# Nanobody substitutions against carbon-monoxide dehydrogenase

Target, carbon-monoxide dehydrogenase (acceptor): MEKTTIPPEVMVSVTINGEVRQAPAEPRTLLAYFIRDTLGLTGTHVGCDTTSCGACTVLLDGVPVKSCTVLAVQANGHQIETVEGLEHDGRLHPLQQAFWDNHGLQCGFCTPGMLMTTTALLRRKLDVTEDEVRRAISGNLCRCTGYVNIVKAVLDARQRMKEEKAEV

Starting nanobody, numbered sequentially along its chain: QVQLVESGGGLVRPGGSLRLSCAASGSISSINTMGWYRQAPGKQRELVARIDSNGPAIYADSVKGRFTISRDNAKNAVYLQMNSLKPEDTAVYYCNALVKRYFWENYWGQGTQVTVSS

The two are predicted to dock like this:
């Protein structure tokens, strides 16, 4: 037992889902595990051995990244969004509701990453075409849910968001 | 539709102090956090300090102990007291507000130049 050896840790400061958080992390700690294990936000999934599936997708400064390919220390001083942060004024985000209504939530494993990817897309451009949605989600593998249903859900969310904007 | 206006930048000698101010206007009822970032020539924009509506605050390691962020929720303003300034603090300082609407949205001021030179 090595009582005198303490793993080196550095303080990582982030704004995650609109909250300022600060916690220690080892330099080699992956962002996905910092989010899940240190910050307690377990909605982000780590799904593959090779980082190829995109299940771990989060937004770093609004940009979709595979959190299993980013070190926690690299996120220091940045803003992170995870699936837990999609709620708007106490309601599910239109994208979450549309995924539910269009059967985009079959097994649920790929859903957090897919929601993050499509959130970034709709933030960048609300009036997206079917082809733009297909291209945006091409980096997220989902074996349980057909991409057709995900495309339908995003286009449905687009319409819901346009209608809510008009009613304001 | 949050507008941020910075003030308080300028030229100061090493060891000096400046106080930056930033006032938010517009649709301000939903501002979650406010903060200060800076960008030196040839470098990426970096966090200096951020503060939640009820504090707590976080600071970059390079400014900890020298800079203090504070917030006046009644005025929707954020302040950065910068003490013991060093030449490496030279940068354009940007005010930031993070707002929740459908998405988390960042609003940025136009920036104020801080120059620390002997």
């Amino acid at each position: 037992m090595e009582k005198t050896t303490i793993p080196p840790e550095v303080m990582v400061s982030v704004t995650i889902n609109g909250e300022v958080r600060q916690a220690p992390a080892e330099p080699r700690t992956l962002l996905a595990y910092f989010i899940r294990d240190t910050l307690g936000l377990t909605g982000t999934h780590v799904g593959c051995d090779t980082t190829s599936c995109g299940a771990c997708t989060v937004l770093l400064d609004g940009v979709p990244v595979k959190s299993c390919t980013v070190l926690a220390v690299q996120a220091n001083g940045h803003q992170i969004e995870t699936v837990e942060g999609l709620e708007h004024d106490g309601r599910l985000h239109p994208l979450q509701q549309a995924f539910w209504d269009n059967h985009g939530l079959q097994c649920g494993f790929c859903t957090p990453g897919m929601l993050m990817t499509t959130t970034a897309l709709l933030r960048r451009k609300l009036d997206v075409t079917e082809d733009e949605v297909r291209r945006a989600i091409s980096g997220n593998l989902c074996r349980c849910t057909g991409y057709v249903n995900i495309v339908k859900a995003v286009l449905d969310a687009r319409q819901r968001m346009k209608e809510e904007k008009a009613e304001v | 539709q949050v507008q941020l206006v910075e003030s308080g930048g300028g030229l100061v000698r090493p060891g000096g102090s400046l106080r930056l101010s930033c006032a938010a206007s517009g649709s301000i009822s939903s501002i979650n956090t406010m903060g200060w970032y800076r960008q030196a020539p040839g470098k990426q924009r970096e966090l200096v300090a951020r503060i939640d509506s009820n504090g707590p605050a976080i600071y970059a390691d390079s400014v900890k102990g020298r800079f203090t962020i504070s917030r006046d929720n009644a005025k929707n303003a954020v302040y950065l007291q910068m003490n013991s300034l060093k030449p490496e603090d030279t940068a354009v300082y940007y005010c930031n507000a993070l707002v929740k609407r459908y998405f988390w949205e960042n609003y940025w001021g136009q920036g104020t130049q801080v120059t620390v030179s002997s």

All structures and outcomes below were computed, and none was measured experimentally.

## 1. Thr33Val/Tyr102Thr/Phe103Trp

In the binder, CDR1 Thr33 grazed target Thr15, Gly18 and Val20. CDR3 Tyr102 hydrogen-bonded to target His93 and Glu164, while Phe103 lay against target His93 and helical Thr119, Leu122, Arg123 and Met161. Together the substitutions seemed binding-neutral in the prediction, and the starting design remained the baseline. The pose changed, however, and none of the new residues held a steady contact, so the tie said little about tolerance in the original site.

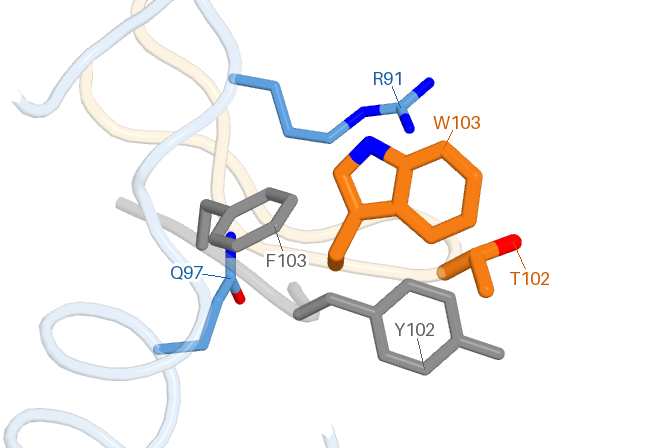
Phe103Trp and Tyr102Thr near target Arg91 and Gln97, with the old binder overlaid on the new pose (old side chains gray, new orange, target blue). The close-ups each come from a single predicted structure, whose polar contacts are dashed; the description keeps to bonds found in a majority of the models.

## 2. Arg50Tyr

CDR2 Arg50 hydrogen-bonded to Thr15 on a target strand. With tyrosine there, predicted affinity fell sharply. No reliable pose emerged, possibly because a rigid ring could not reproduce the reach of a flexible, basic side chain.

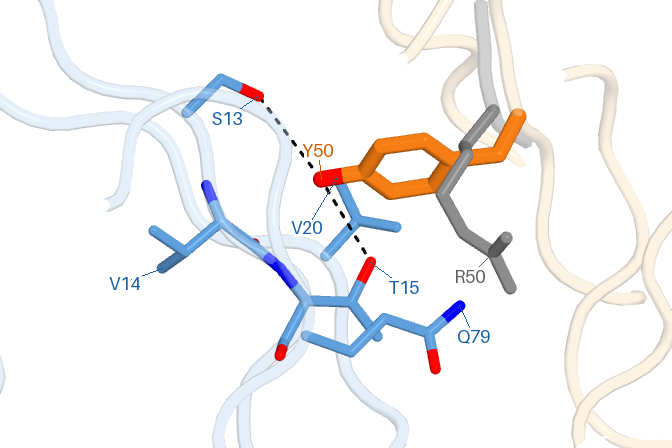
Arg50Tyr beside target Thr15, Val20 and Gln79.

## 3. Trp104Gly

CDR3 Trp104 rested on target Asn17, Gly18 and Glu81. The glycine variant was predicted to be far looser than the baseline. It could not be placed with confidence, suggesting that the broad indole surface helped anchor the loop.

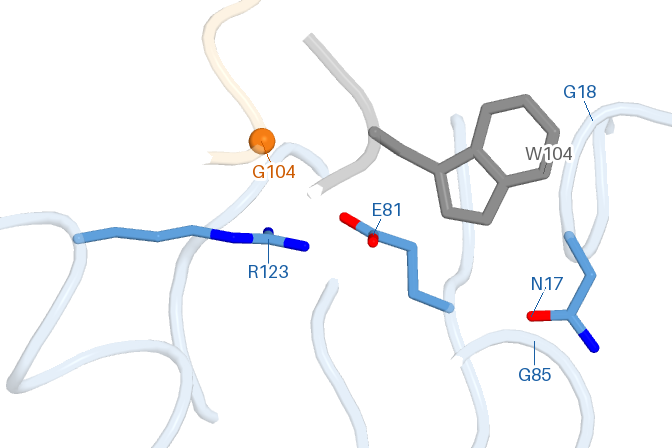
Trp104Gly with target Asn17, Gly18 and Glu81.

## 4. Lys100Arg/Phe103Glu/Trp104His

CDR3 Lys100 hydrogen-bonded to the backbone of target Gly85 and touched target His88, while Phe103 and Trp104 supplied aromatic packing. Replacing all three appeared to hurt modelled binding severely. The pose was uncertain. A charge near target Leu122 and Met161 or a smaller ring at 104 could have been costly, but the effects were inseparable.

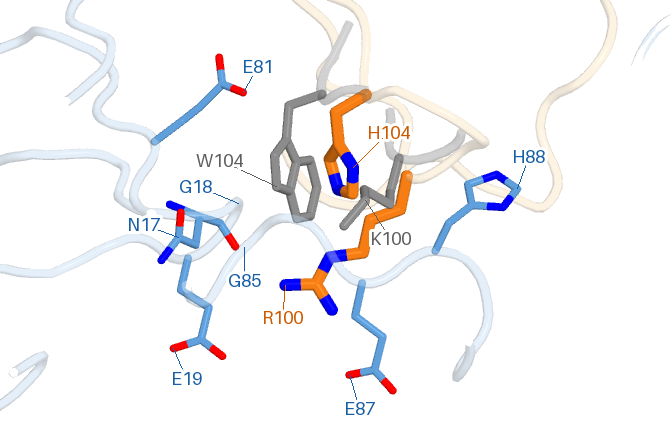
Trp104His and Lys100Arg, overlaid on the earlier pose, near target Asn17, Glu81, Gly85 and His88.

## 5. Lys100Phe/Arg101Asp/Trp104Pro

Binder Arg101 had no steady contact, unlike Lys100 at target Gly85 and Trp104 at target Gly18. Predicted affinity dropped steeply after the three substitutions. No dependable pose was found. Losing the indole may have sufficed, as in step 3, although a hydrogen-bond donor was also removed.

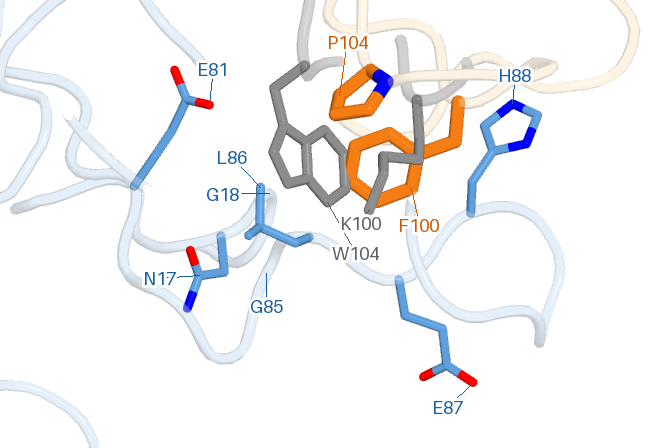
Trp104Pro and Lys100Phe, overlaid on the earlier pose, near target Gly18, Glu81, Gly85 and His88.

## 6. Lys100Gln

This step changed only Lys100, the partner of target Gly85 and His88. The variant was predicted to be far tighter and became the baseline. Gln100 kept both interactions, so the contacts did not explain the gain. A neutral amide may be cheaper to shield from water than a charged amine.

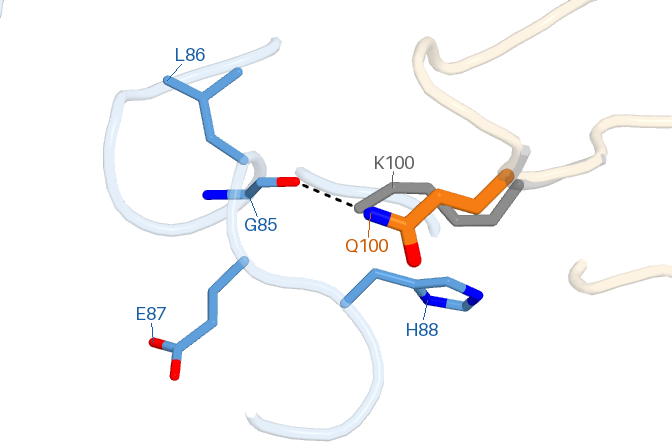
Lys100Gln beside target Gly85, Leu86, Glu87 and His88.

## 7. Arg50Lys

Binder Arg50, hydrogen-bonded to target Thr15, was exchanged for a shorter basic residue. This seemed to hurt predicted binding, and arginine was retained. Lys50 leaned on target Val20 but lacked the Thr15 bond, a plausible cause of the loss in this background.

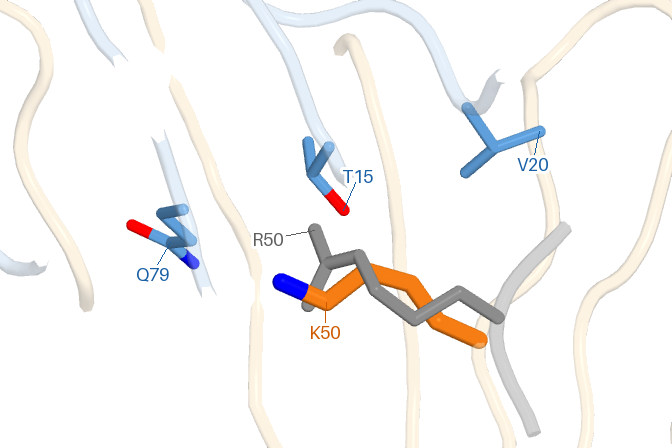
Arg50Lys among target Thr15, Val20 and Gln79.

## 8. Ile58Ala

CDR2 Ile58 covered target Ser13, Val14, Val20 and Gln22. On truncation to alanine, computed affinity decreased greatly. The pose became unreliable, suggesting that this baseline depended on the isoleucine's nonpolar packing against the strands.

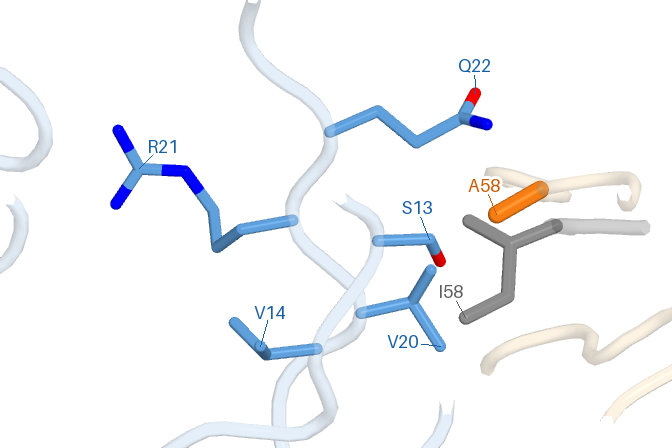
Ile58Ala opposite target Ser13, Val14, Val20 and Gln22.

## 9. Arg50Lys/Asp52Asn/Leu98Ile

Binder Arg50 bonded to target Thr15, and CDR2 Asp52 touched target Glu19 and bonded to the Val20 backbone. CDR3 Leu98 only brushed target Thr15, Gly18 and Gln79. The combination was predicted to be much looser than the baseline.

Lys50 bonded to Thr15 and touched Val20, Asn52 preserved the aspartate's contacts, and Ile98 met Thr15. Binder Thr33 gained a bond to the target Gly18 backbone, but framework Leu47 lost target Gly77 and Ile58 lost target Ser13. These shifts did not clearly account for so large a drop.

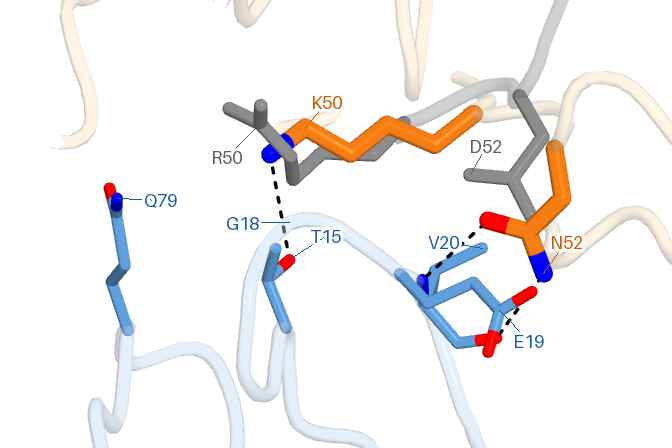
Asp52Asn and Arg50Lys with target Thr15, Glu19 and Val20.

## 10. Ile58Asn/Arg101Asp/Phe103Leu

Binder Ile58 lay on the target's strands, Arg101 skimmed target His88, and Phe103 sat against the target's helices. Changing them appeared very harmful to modelled binding. No convincing pose remained. Weakening two nonpolar contacts at once was a possible cause, though the charge reversal could also have contributed.

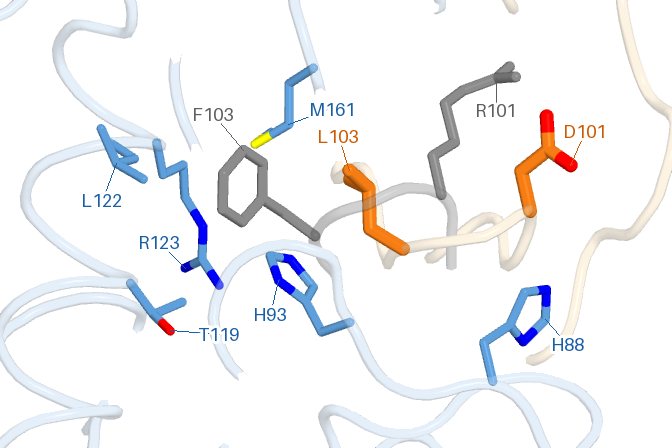
Phe103Leu and Arg101Asp, overlaid on the earlier pose, near target His88, Thr119, Leu122 and Met161.

## 11. Leu98Ile

Binder Leu98, in light contact with target Thr15, Gly18 and Gln79, was now substituted alone. Predicted affinity fell markedly. The variant lacked a trustworthy pose, which such slight contacts did not explain. Branching nearer the backbone may have disturbed CDR3, and could also have contributed in step 9.

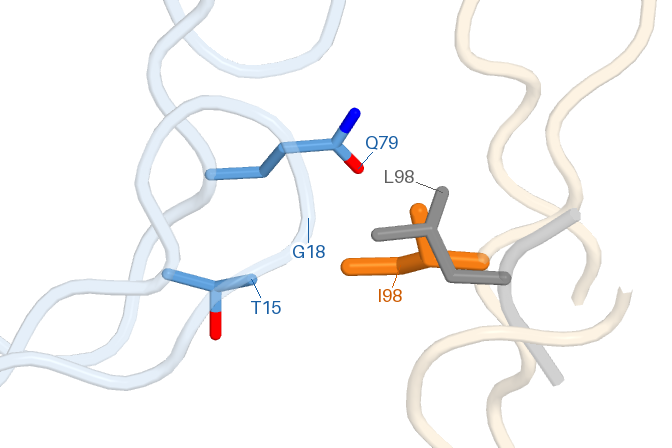
Leu98Ile near target Thr15, Gly18 and Gln79.

## 12. Asp52Asn/Ile58Ala/Tyr102Ile

Binder Asp52 engaged target Glu19 and Val20, and Ile58 spanned the neighboring strand surface. Tyr102 bonded to target His93 through its backbone, bonded to Glu164 and touched Pro94 and Met161. The variant was predicted to be tighter and became the baseline.

Asn52 kept its predecessor's contacts, Ala58 reached only target Gln22, and Leu98 settled against target Gly18. Ile102 retained the His93 bond and packed against Met161 and Glu164 without the Glu164 hydrogen bond. Removing a negative charge beside Glu19 may have helped, but no substitution could be credited alone. Ala58, damaging by itself, was tolerated in this combination.

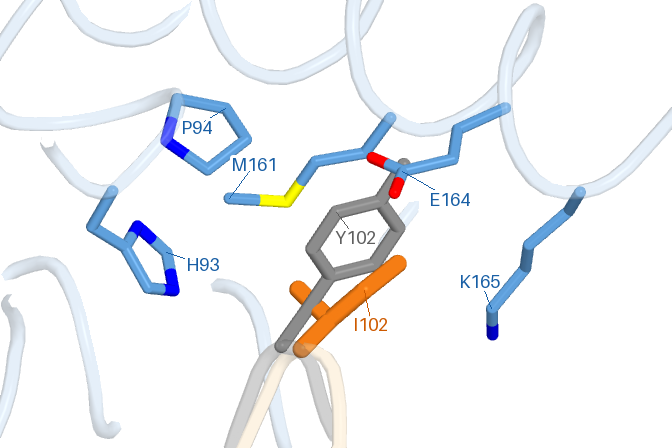
Tyr102Ile with target His93, Pro94, Met161 and Glu164.

## 13. Asn32Phe/Leu98Lys/Phe103Met

CDR1 Asn32 and CDR3 Leu98 both touched target Gly18, while Phe103 occupied the helical patch. The substitutions seemed to hurt predicted binding badly. The pose was unresolved, leaving crowding at 32, a charge at 98 and loss of the ring at 103 as possible causes.

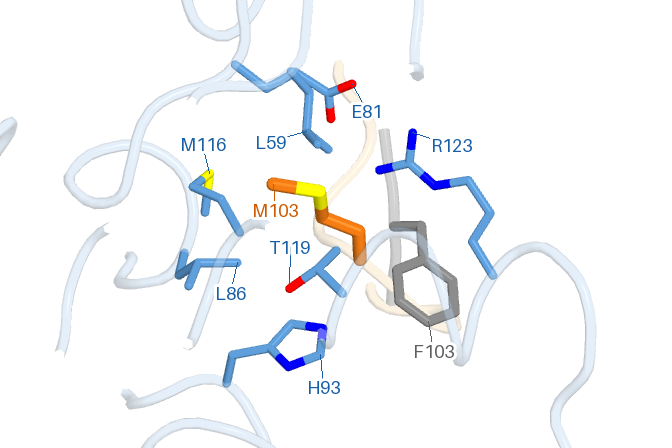
Phe103Met near target His93, Met116, Thr119 and Arg123.

## 14. Thr33Leu

Binder Thr33 packed against target Glu19. With leucine in its place, computed affinity decreased sharply. No firm placement was obtained; a longer nonpolar side chain may have fitted poorly beside this acidic residue.

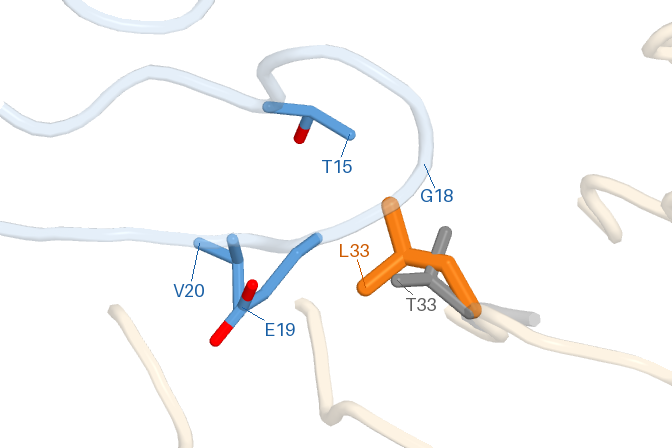
Thr33Leu, overlaid on the earlier pose, near target Thr15, Gly18, Glu19 and Val20.

## 15. Gln100Lys/Ile102Tyr/Asn106His

Two substitutions restored starting residues where the binder met target Gly85 and His88 (position 100) and His93, Met161 and Glu164 (position 102). The third replaced CDR3 Asn106, which hydrogen-bonded to target Gln79. The variant was predicted to be far looser than the baseline. Its pose was doubtful. Reversing step 6 probably contributed, although the other changes were not isolated.

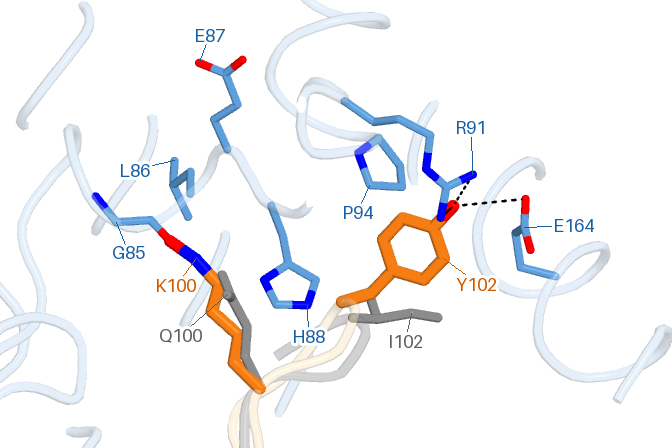
Ile102Tyr and Gln100Lys with target Gly85, His88, Pro94 and Glu164.

## 16. Arg50Lys

Binder Arg50, which bonded to and packed against target Thr15, was replaced in the background from step 12. This seemed to help predicted binding, and lysine was kept. Unlike in step 7, Lys50 combined the Thr15 bond with Val20 packing. Nearby Asn52 and Ala58 may have allowed a better fit, since the same two contacts had not rescued step 9.

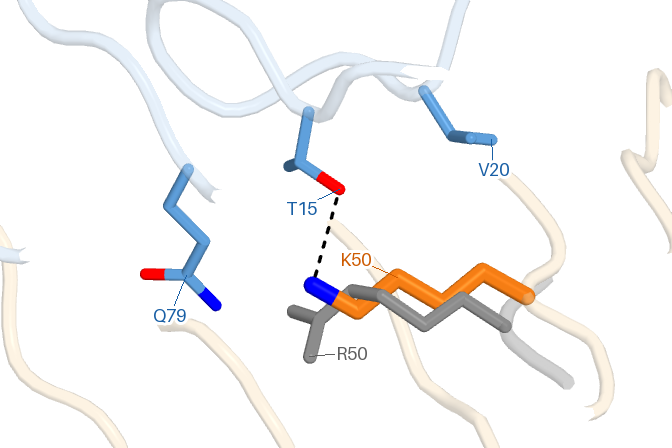
Arg50Lys with target Thr15, Val20 and Gln79.

## Final design

The best design carried Arg50Lys/Asp52Asn/Ile58Ala/Lys100Gln/Tyr102Ile. It had a confidently modelled interface and was predicted to bind far better than the starting nanobody.

Final sequence: QVQLVESGGGLVRPGGSLRLSCAASGSISSINTMGWYRQAPGKQRELVAKINSNGPAAYADSVKGRFTISRDNAKNAVYLQMNSLKPEDTAVYYCNALVQRIFWENYWGQGTQVTVSS

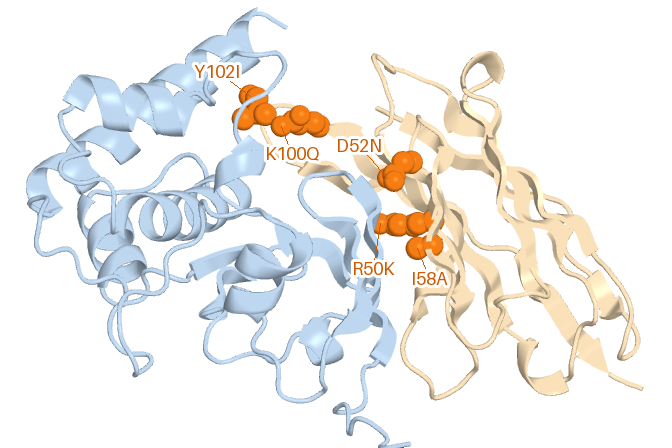
The final complex, with the target pale blue, the binder pale orange and substituted side chains as orange spheres.

## What the predictions favored

In CDR3, the predictions favored neutral glutamine at 100, bonded to the backbones of target Gly85 and Glu87, and tryptophan at 104, covering target Asn17, Gly18 and Glu81. Phe103 against the target's helices and Asn106 at target Gln79 persisted, although neither was tested alone. Position 102 accepted nonpolar isoleucine against target Met161, with its backbone bond to target His93 intact.

In CDR2, they favored a flexible, basic donor at 50 for target Thr15 and a small polar residue at 52 for the target Val20 backbone. Lys50 and Ala58 were favored only in the company of Asn52 and Ile102, and each lowered predicted affinity when introduced alone into the earlier baseline.

The predictions argued against removing Trp104, placing tyrosine at 50, enlarging Thr33 to leucine or exchanging Leu98 for isoleucine. Even lightly contacting positions were sensitive to side-chain shape.